Interviewer: The target is a bacterial sulfurtransferase: MHTHPAVDKEGYLRELADWNEEVAEYLAQQENIKLNASHWEVINLLRNFYRRHQASPATRALINLVKRELGTKKGRSVYLMKLFRGSPAKTANKIAGLPKPDNCI

The starting antibody Fv, with its heavy chain (HC) and light chain (LC) each numbered sequentially, is: VH: QVQLQESGPGLVKPSETLSLTCTVSGFSISRHNWHWVRQAPGKGLEWLGVIFSNGKTNYNTPFTSRLTISVDTSKNQFSLKLSSVTAADTAVYYCARLISLDDTHWGQGTLVTVSS VL: EIVLTQSPDFQSVTPKEKVTITCRASQSVLRFFHWYQQKPDQSPKLLIKHATTLESGIPSRFSGSGSGTDFTLTINSLEAEDAATYYCQQDFSLPFTFGQGTKLEIK

In silico complex, binder last:
Amino acid sequence: MHTHPAVDKEGYLRELADWNEEVAEYLAQQENIKLNASHWEVINLLRNFYRRHQASPATRALINLVKRELGTKKGRSVYLMKLFRGSPAKTANKIAGLPKPDNCI
Amino acid sequence: QVQLQESGPGLVKPSETLSLTCTVSGFSISRHNWHWVRQAPGKGLEWLGVIFSNGKTNYNTPFTSRLTISVDTSKNQFSLKLSSVTAADTAVYYCARLISLDDTHWGQGTLVTVSS
Amino acid sequence: EIVLTQSPDFQSVTPKEKVTITCRASQSVLRFFHWYQQKPDQSPKLLIKHATTLESGIPSRFSGSGSGTDFTLTINSLEAEDAATYYCQQDFSLPFTFGQGTKLEIK
Repeated sequence: MHTHPAVDKEGYLRELADWNEEVAEYLAQQENIKLNASHWEVINLLRNFYRRHQASPATRALINLVKRELGTKKGRSVYLMKLFRGSPAKTANKIAGLPKPDNCI
Repeated sequence: QVQLQESGPGLVKPSETLSLTCTVSGFSISRHNWHWVRQAPGKGLEWLGVIFSNGKTNYNTPFTSRLTISVDTSKNQFSLKLSSVTAADTAVYYCARLISLDDTHWGQGTLVTVSS
Repeated sequence: EIVLTQSPDFQSVTPKEKVTITCRASQSVLRFFHWYQQKPDQSPKLLIKHATTLESGIPSRFSGSGSGTDFTLTINSLEAEDAATYYCQQDFSLPFTFGQGTKLEIK
């Protein structure tokens, strides 16, 4: 009993309240990503950031957030690209069920 | 230099609406989140709520039915309305930009007394 | 709602002594945790952001430590101007909350 979540033309979730862990796995599958614990700790930070700021962090904000909370080894562009591929901020926010990032905040 | 300044009546009668405005200078009010915090005399700090840059609000649970926070971008101001006040609402009211990535700014605070 | 509990509520301290104030969160706030100083008739002033980062312009005698649920503010050599009330604050989840405050006085 699974339905595909409603997404926009770029693959972002249309209704943020529809998100759950199964939806995250589906969104990640569309990006050819199998979620593991390393993905989930970043996804959880992103969702917390959104709840606190009502904005999706762009690349610099994401790197700084991960560096502060998960350490300098993980707070690097190369590490995040390994997890979320070439556009890590866009891909990670998409999988986290959050709006497309911009430089607001 | 960034400044926040609260303004509004210092005395409000019980059952009426407390209304305050925060004027922001040195900084555009757009693209930031703006908070109200209060402190009853001799008591601690109490977070009241926030208006986000996207226009959404979040209010602390005891205030959800009485509190409205709004923004006027043309005047670079945000405001607080607290309806049906009692003596328990007597406090110093602060407007603030609470911590984001790098910065925090607080107004000077304004005392509002609720008294007949 | 995340409750922050400070200890002690009040402390009378001799100048030059080391002062430690603790704050415990009812659930993990990671490092979304800050310390403020407030002197009478003034706004709160940020001392420490993100648990351990000293705010610009704050004397190096102040330091913060901890993450998760247990946090400490330390003043290594108390100065007379440090007499104030100190508040912890979390911004991990809404509603944002403050500790009840710790008042420091000089003996």

Designer: Every structure and effect here comes from comparing computed predictions, and none is measured.

Interviewer: What does LC F96V do in the first trial?

Designer: Its predicted effect is negative. LC F96, in CDR-L3, only grazes target R52, yet with valine there the antibody can't be placed reliably on the target. The ring may help support the surrounding loops, since its faint contact explains little.

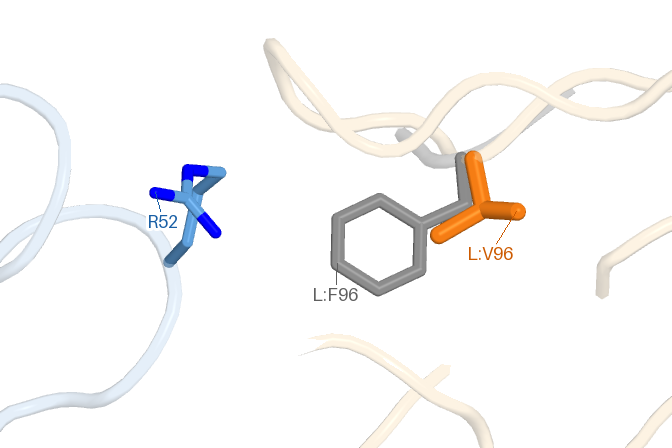
LC F96V beside target R52, with the old side chain in gray, the new one in orange and the target residue in blue. Here and below, any dashes link polar atoms that lie close in one sampled model; the text follows the consensus of the predictions, so the two can differ.

Interviewer: What about LC R31P, in CDR-L1?

Designer: The predicted effect is strongly negative. In the reference, still the starting design, the backbone of LC R31 hydrogen-bonds to target E69. The variant has no dependable binding arrangement. Proline lacks a backbone NH and restricts loop shape, and either property could disrupt that bond.

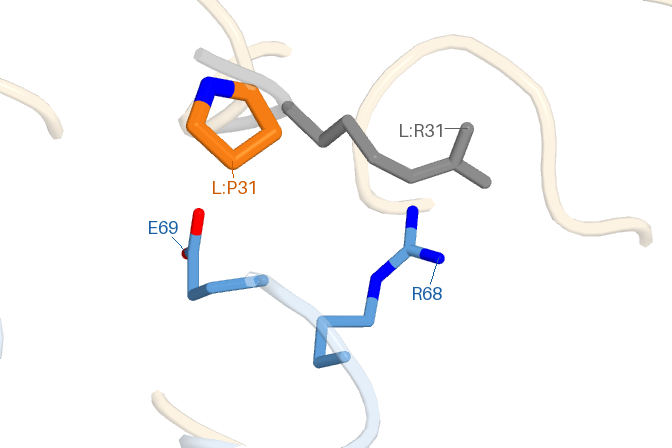
LC R31P with target R68 and E69.

Interviewer: How does LC D91Q fare?

Designer: It has a large negative predicted effect. LC D91 in CDR-L3 makes a backbone hydrogen bond to target R52, and the glutamine version has no clear placement. Glutamine is longer and neutral, so I suspect that aspartate's size or charge suits this spot near an arginine.

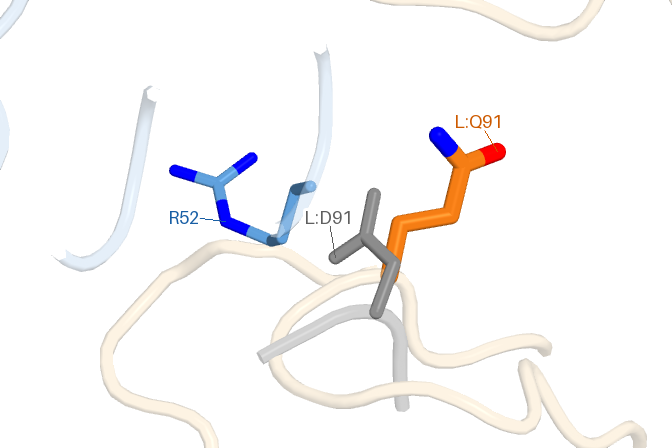
LC D91Q next to target R52.

Interviewer: The next trial pairs HC F52M with LC F32N. What happens?

Designer: Together they are strongly negative in the prediction. HC F52 in CDR-H2 rests against target H53 and Q54, while LC F32 in CDR-L1 lies against target R52, L65 and E69. With both rings replaced, the modelled complex becomes uncertain. Lost packing is plausible, but I can't assign it to either edit.

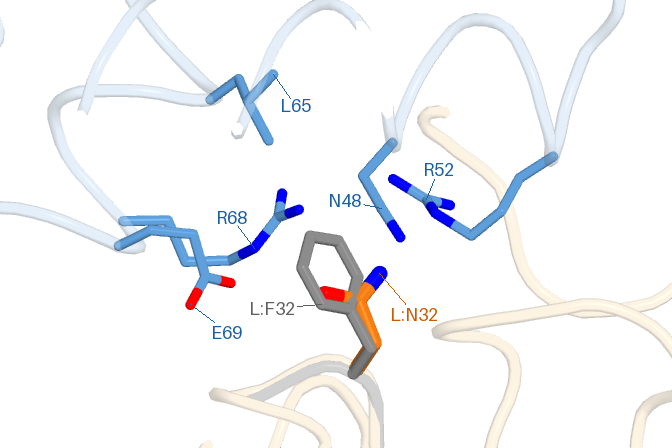
LC F32N, overlaid on the earlier design's pose, with target N48, R52, L65, R68 and E69.

Interviewer: And LC L94R, in CDR-L3?

Designer: The predicted effect is negative by a wide margin. LC L94 just brushes target R51, and the arginine variant finds no convincing position. Putting a positive charge near target R51 and R52 may cause repulsion.

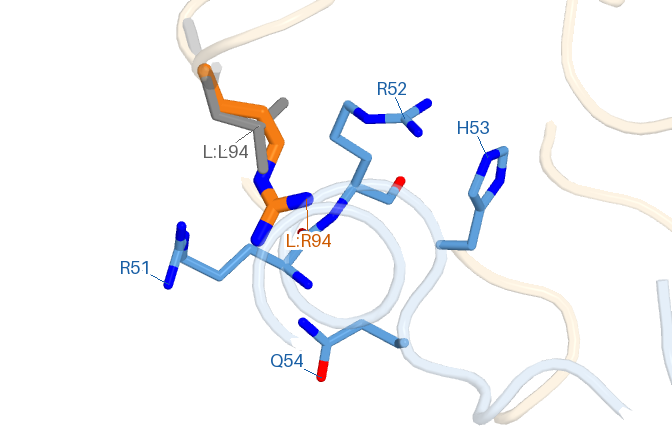
LC L94R, overlaid on the earlier design's pose, near target R51, R52, H53 and Q54.

Interviewer: What does LC F32L do?

Designer: Its predicted effect is about neutral, so the reference stays. Leucine keeps the packing against target R52 but gives up the ring's contacts with target L65 and E69. That suggests this position can manage without an aromatic side chain.

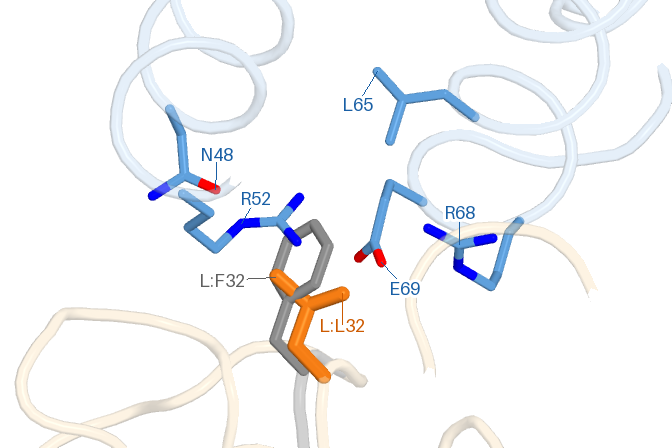
LC F32L among target N48, R52, L65, R68 and E69.

Interviewer: How about LC H50I, in CDR-L2?

Designer: That comes out strongly negative in the prediction. LC H50 leans against target R68, and with isoleucine the docking is unresolved. A flat, polar ring may suit an arginine neighbor better than a branched hydrocarbon does.

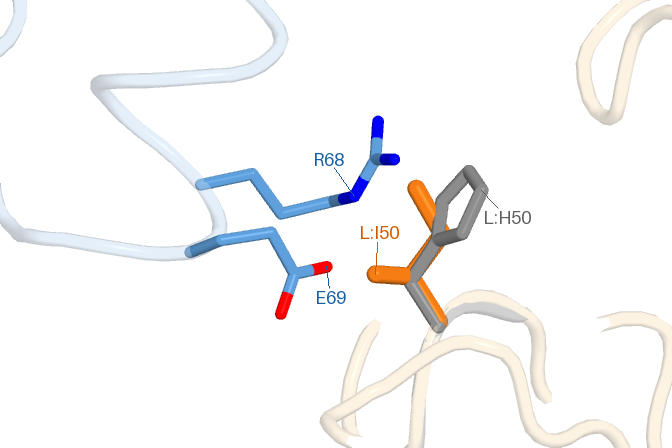
LC H50I, overlaid on the earlier design's pose, with target R68 and E69.

Interviewer: What comes of combining HC F52Y and LC L94F?

Designer: A large negative predicted effect. The reference has HC F52 against target H53 and Q54, and LC L94 in slight contact with target R51. The variant gives no trustworthy arrangement to compare. Both edits add bulk, so crowding is possible, but either could be responsible.

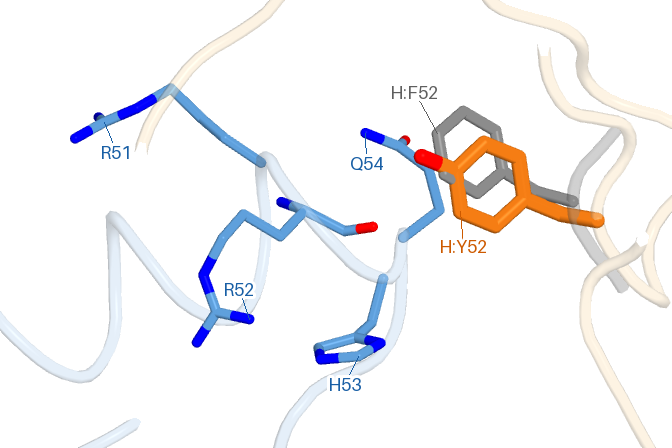
HC F52Y, overlaid on the earlier design's pose, beside target R51, R52, H53 and Q54.

Interviewer: And HC N54M, in CDR-H2?

Designer: The prediction is negative. HC N54 sits at the edge of contact with target Q54, and methionine leaves the antibody's placement in doubt. A short amide can exchange hydrogen bonds with glutamine, which may make it the more suitable neighbor.

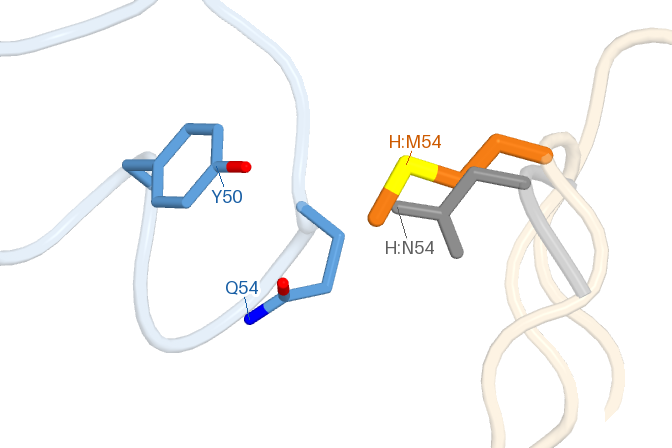
HC N54M with target Y50 and Q54.

Interviewer: What happens with LC F32V?

Designer: The predicted effect is positive, and this design becomes the reference. Valine stays against target R52 and lets go of target L65 and E69. Elsewhere, LC L30 now meets target E69, HC H32 meets target I105, and HC R97 hydrogen-bonds to that isoleucine's backbone. The backbone bond from LC D91 to target R52 is lost.

Leucine keeps the same local contact without a gain, so I infer that the smaller valine lets the wider interface settle differently.

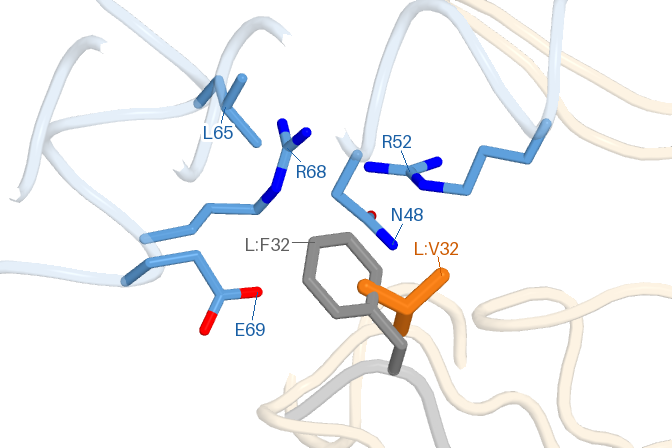
LC F32V among target N48, R52, L65, R68 and E69.

Interviewer: How does LC H50I behave on this new reference?

Designer: Its predicted effect is again strongly negative. The histidine that lies against target R68 is removed, and no reliable complex emerges. Seeing this in both backgrounds strengthens the case that histidine suits the site.

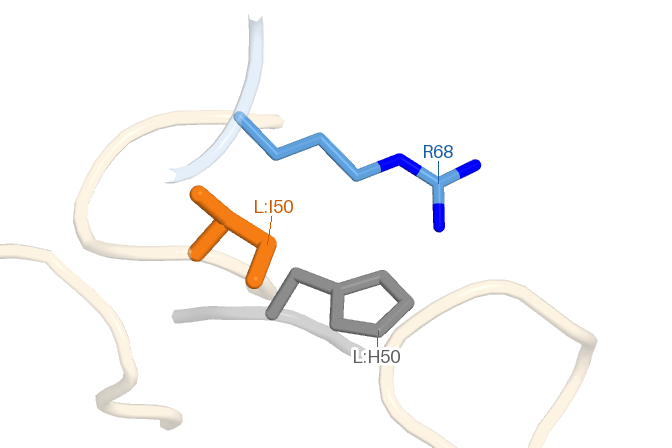
LC H50I beside target R68.

Interviewer: What about LC D91N?

Designer: The prediction is heavily negative. LC D91 now has only marginal contact with target R52, yet the asparagine variant can't be positioned with confidence. Asparagine is close to aspartate in size, and both it and glutamine remove the charge. That points to a role for the charge, although the direct contacts don't show one.

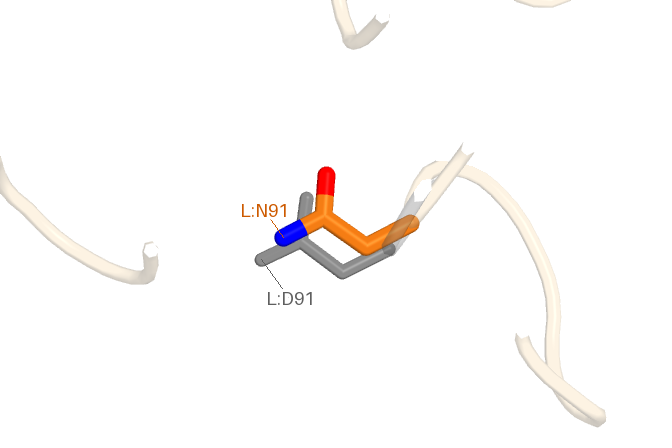
LC D91N, with no target residue close enough to be drawn.

Interviewer: And LC L94Y?

Designer: Here the predicted effect is negative. Where leucine skims target R51, tyrosine presses against target R52 and hydrogen-bonds to its backbone. But HC H32 and HC R97 lose their contacts with target I105, and LC F96 loses its packing against target R52. The local gain seems to cost more across the rest of the interface.

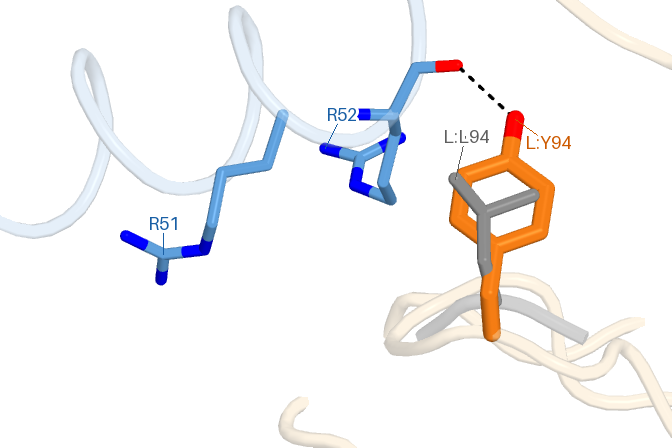
LC L94Y with target R51 and R52.

Interviewer: What does LC R31N do?

Designer: It has a strongly negative predicted effect. In the reference, LC R31 lies against target E69 and bonds to it through the backbone, while asparagine leaves the complex poorly defined. Losing the long, positive side chain beside a glutamate may matter when nothing compensates, but that is tentative.

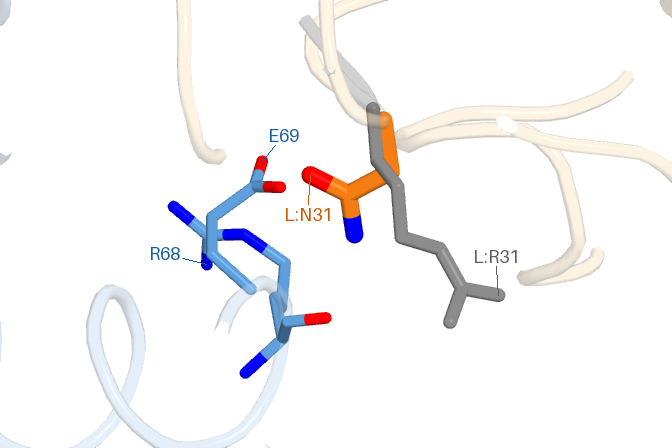
LC R31N, overlaid on the earlier design's pose, near target R68 and E69.

Interviewer: How do LC R31Y and LC F92Y fare together?

Designer: Their predicted effect is negative. In CDR-L3, LC Y92 preserves phenylalanine's packing and backbone hydrogen bond with target N48. LC Y31 loses the bond to target E69 and only brushes it and target R68. LC H50 gains a hydrogen bond to target R68, but LC L30 comes off target E69 and HC H32 off target I105. The weakened contact around that glutamate is a plausible cause, though the edits aren't separated.

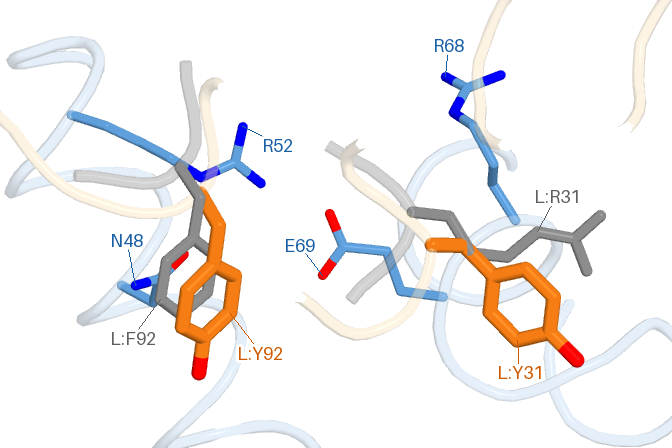
LC F92Y and LC R31Y with target N48, R52, R68 and E69.

Interviewer: What about LC F92R?

Designer: The predicted effect is large and negative. LC F92 rests on target N48 and makes a backbone bond to it, whereas the arginine variant has no settled placement. It trades a flat hydrophobic surface for a positive charge near target R52, and either change could hurt.

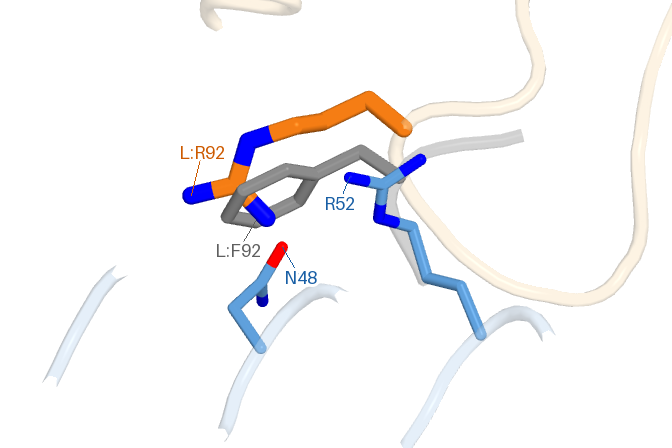
LC F92R beside target N48 and R52.

Interviewer: What happens when LC R31S comes with LC T53E?

Designer: The pair has a positive predicted effect, and both edits join LC F32V in the reference. LC S31 keeps the backbone bond to target E69 and adds a side-chain hydrogen bond to it. In CDR-L2, LC T53 has no consistent target contact, but LC E53 forms a salt bridge with target R68. That arginine also gains a salt bridge from HC D102 and a hydrogen bond from LC H50.

In exchange, HC H32 and HC R97 release target I105, and HC L101 leaves target A61. The new polar network appears to outweigh those losses, though neither edit can be credited alone.

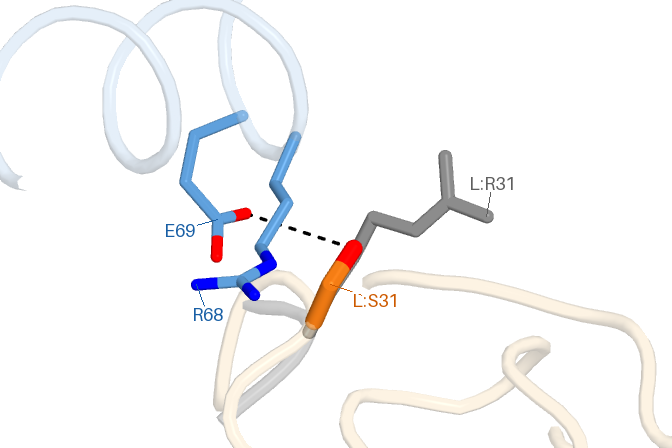
LC R31S with target R68 and E69.

Interviewer: And HC S100F, in CDR-H3?

Designer: The predicted effect is positive, and the edit is carried forward. Serine scarcely reaches target H53, while phenylalanine nestles against target F49, H53, A55 and I105. The ring probably covers a largely nonpolar patch that serine is too small and polar to use.

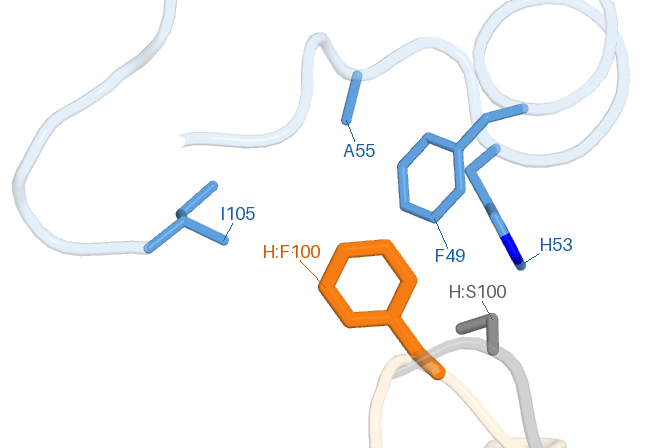
HC S100F among target F49, H53, A55 and I105.

Interviewer: Which design is best overall?

Designer: The one carrying LC R31S, LC F32V, LC T53E and HC S100F. Against the start, the predicted effect is strongly positive, and the interface is modelled with confidence. Its sequence is: VH: QVQLQESGPGLVKPSETLSLTCTVSGFSISRHNWHWVRQAPGKGLEWLGVIFSNGKTNYNTPFTSRLTISVDTSKNQFSLKLSSVTAADTAVYYCARLIFLDDTHWGQGTLVTVSS VL: EIVLTQSPDFQSVTPKEKVTITCRASQSVLSVFHWYQQKPDQSPKLLIKHATELESGIPSRFSGSGSGTDFTLTINSLEAEDAATYYCQQDFSLPFTFGQGTKLEIK

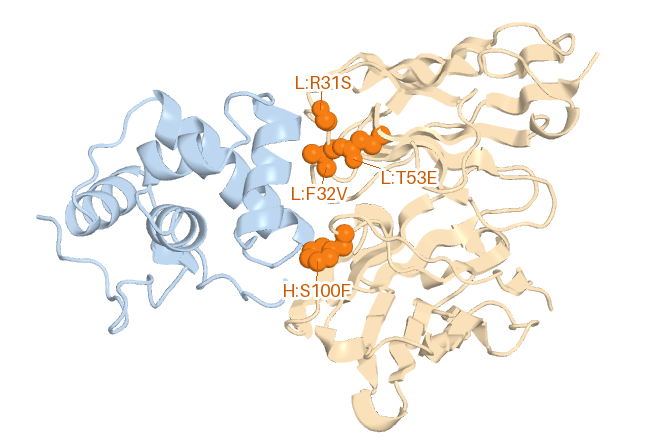
The whole final complex, with the target in pale blue, the binder in pale orange and the side chains that differ from the start as orange spheres.

Interviewer: So what does this target want from a binder?

Designer: The predictions favor an aromatic ring at HC 100 against target F49, H53, A55 and I105, and a small hydrophobic side chain at LC 32 against target R52. They favor surrounding target R68 with acids at LC 53 and HC 102 and histidine at LC 50. In that setting, serine at LC 31 hydrogen-bonds to target E69, with LC L30 alongside.

They also favor keeping the phenylalanines at HC 52, against target R52, H53 and Q54, at LC 92, against target N48, and at LC 96, against target R52. HC N33 and HC N54 supply hydrogen bonds to the backbone of target H53 and to target Q54, respectively. LC D91 and LC L94 are worth retaining despite their modest contacts.

The predictions disfavor arginine at LC 92 or LC 94, neutral amides at LC 91, isoleucine at LC 50, and proline or asparagine at LC 31. They also argue against tyrosine at LC 94, which gains local contacts while others are lost across the interface.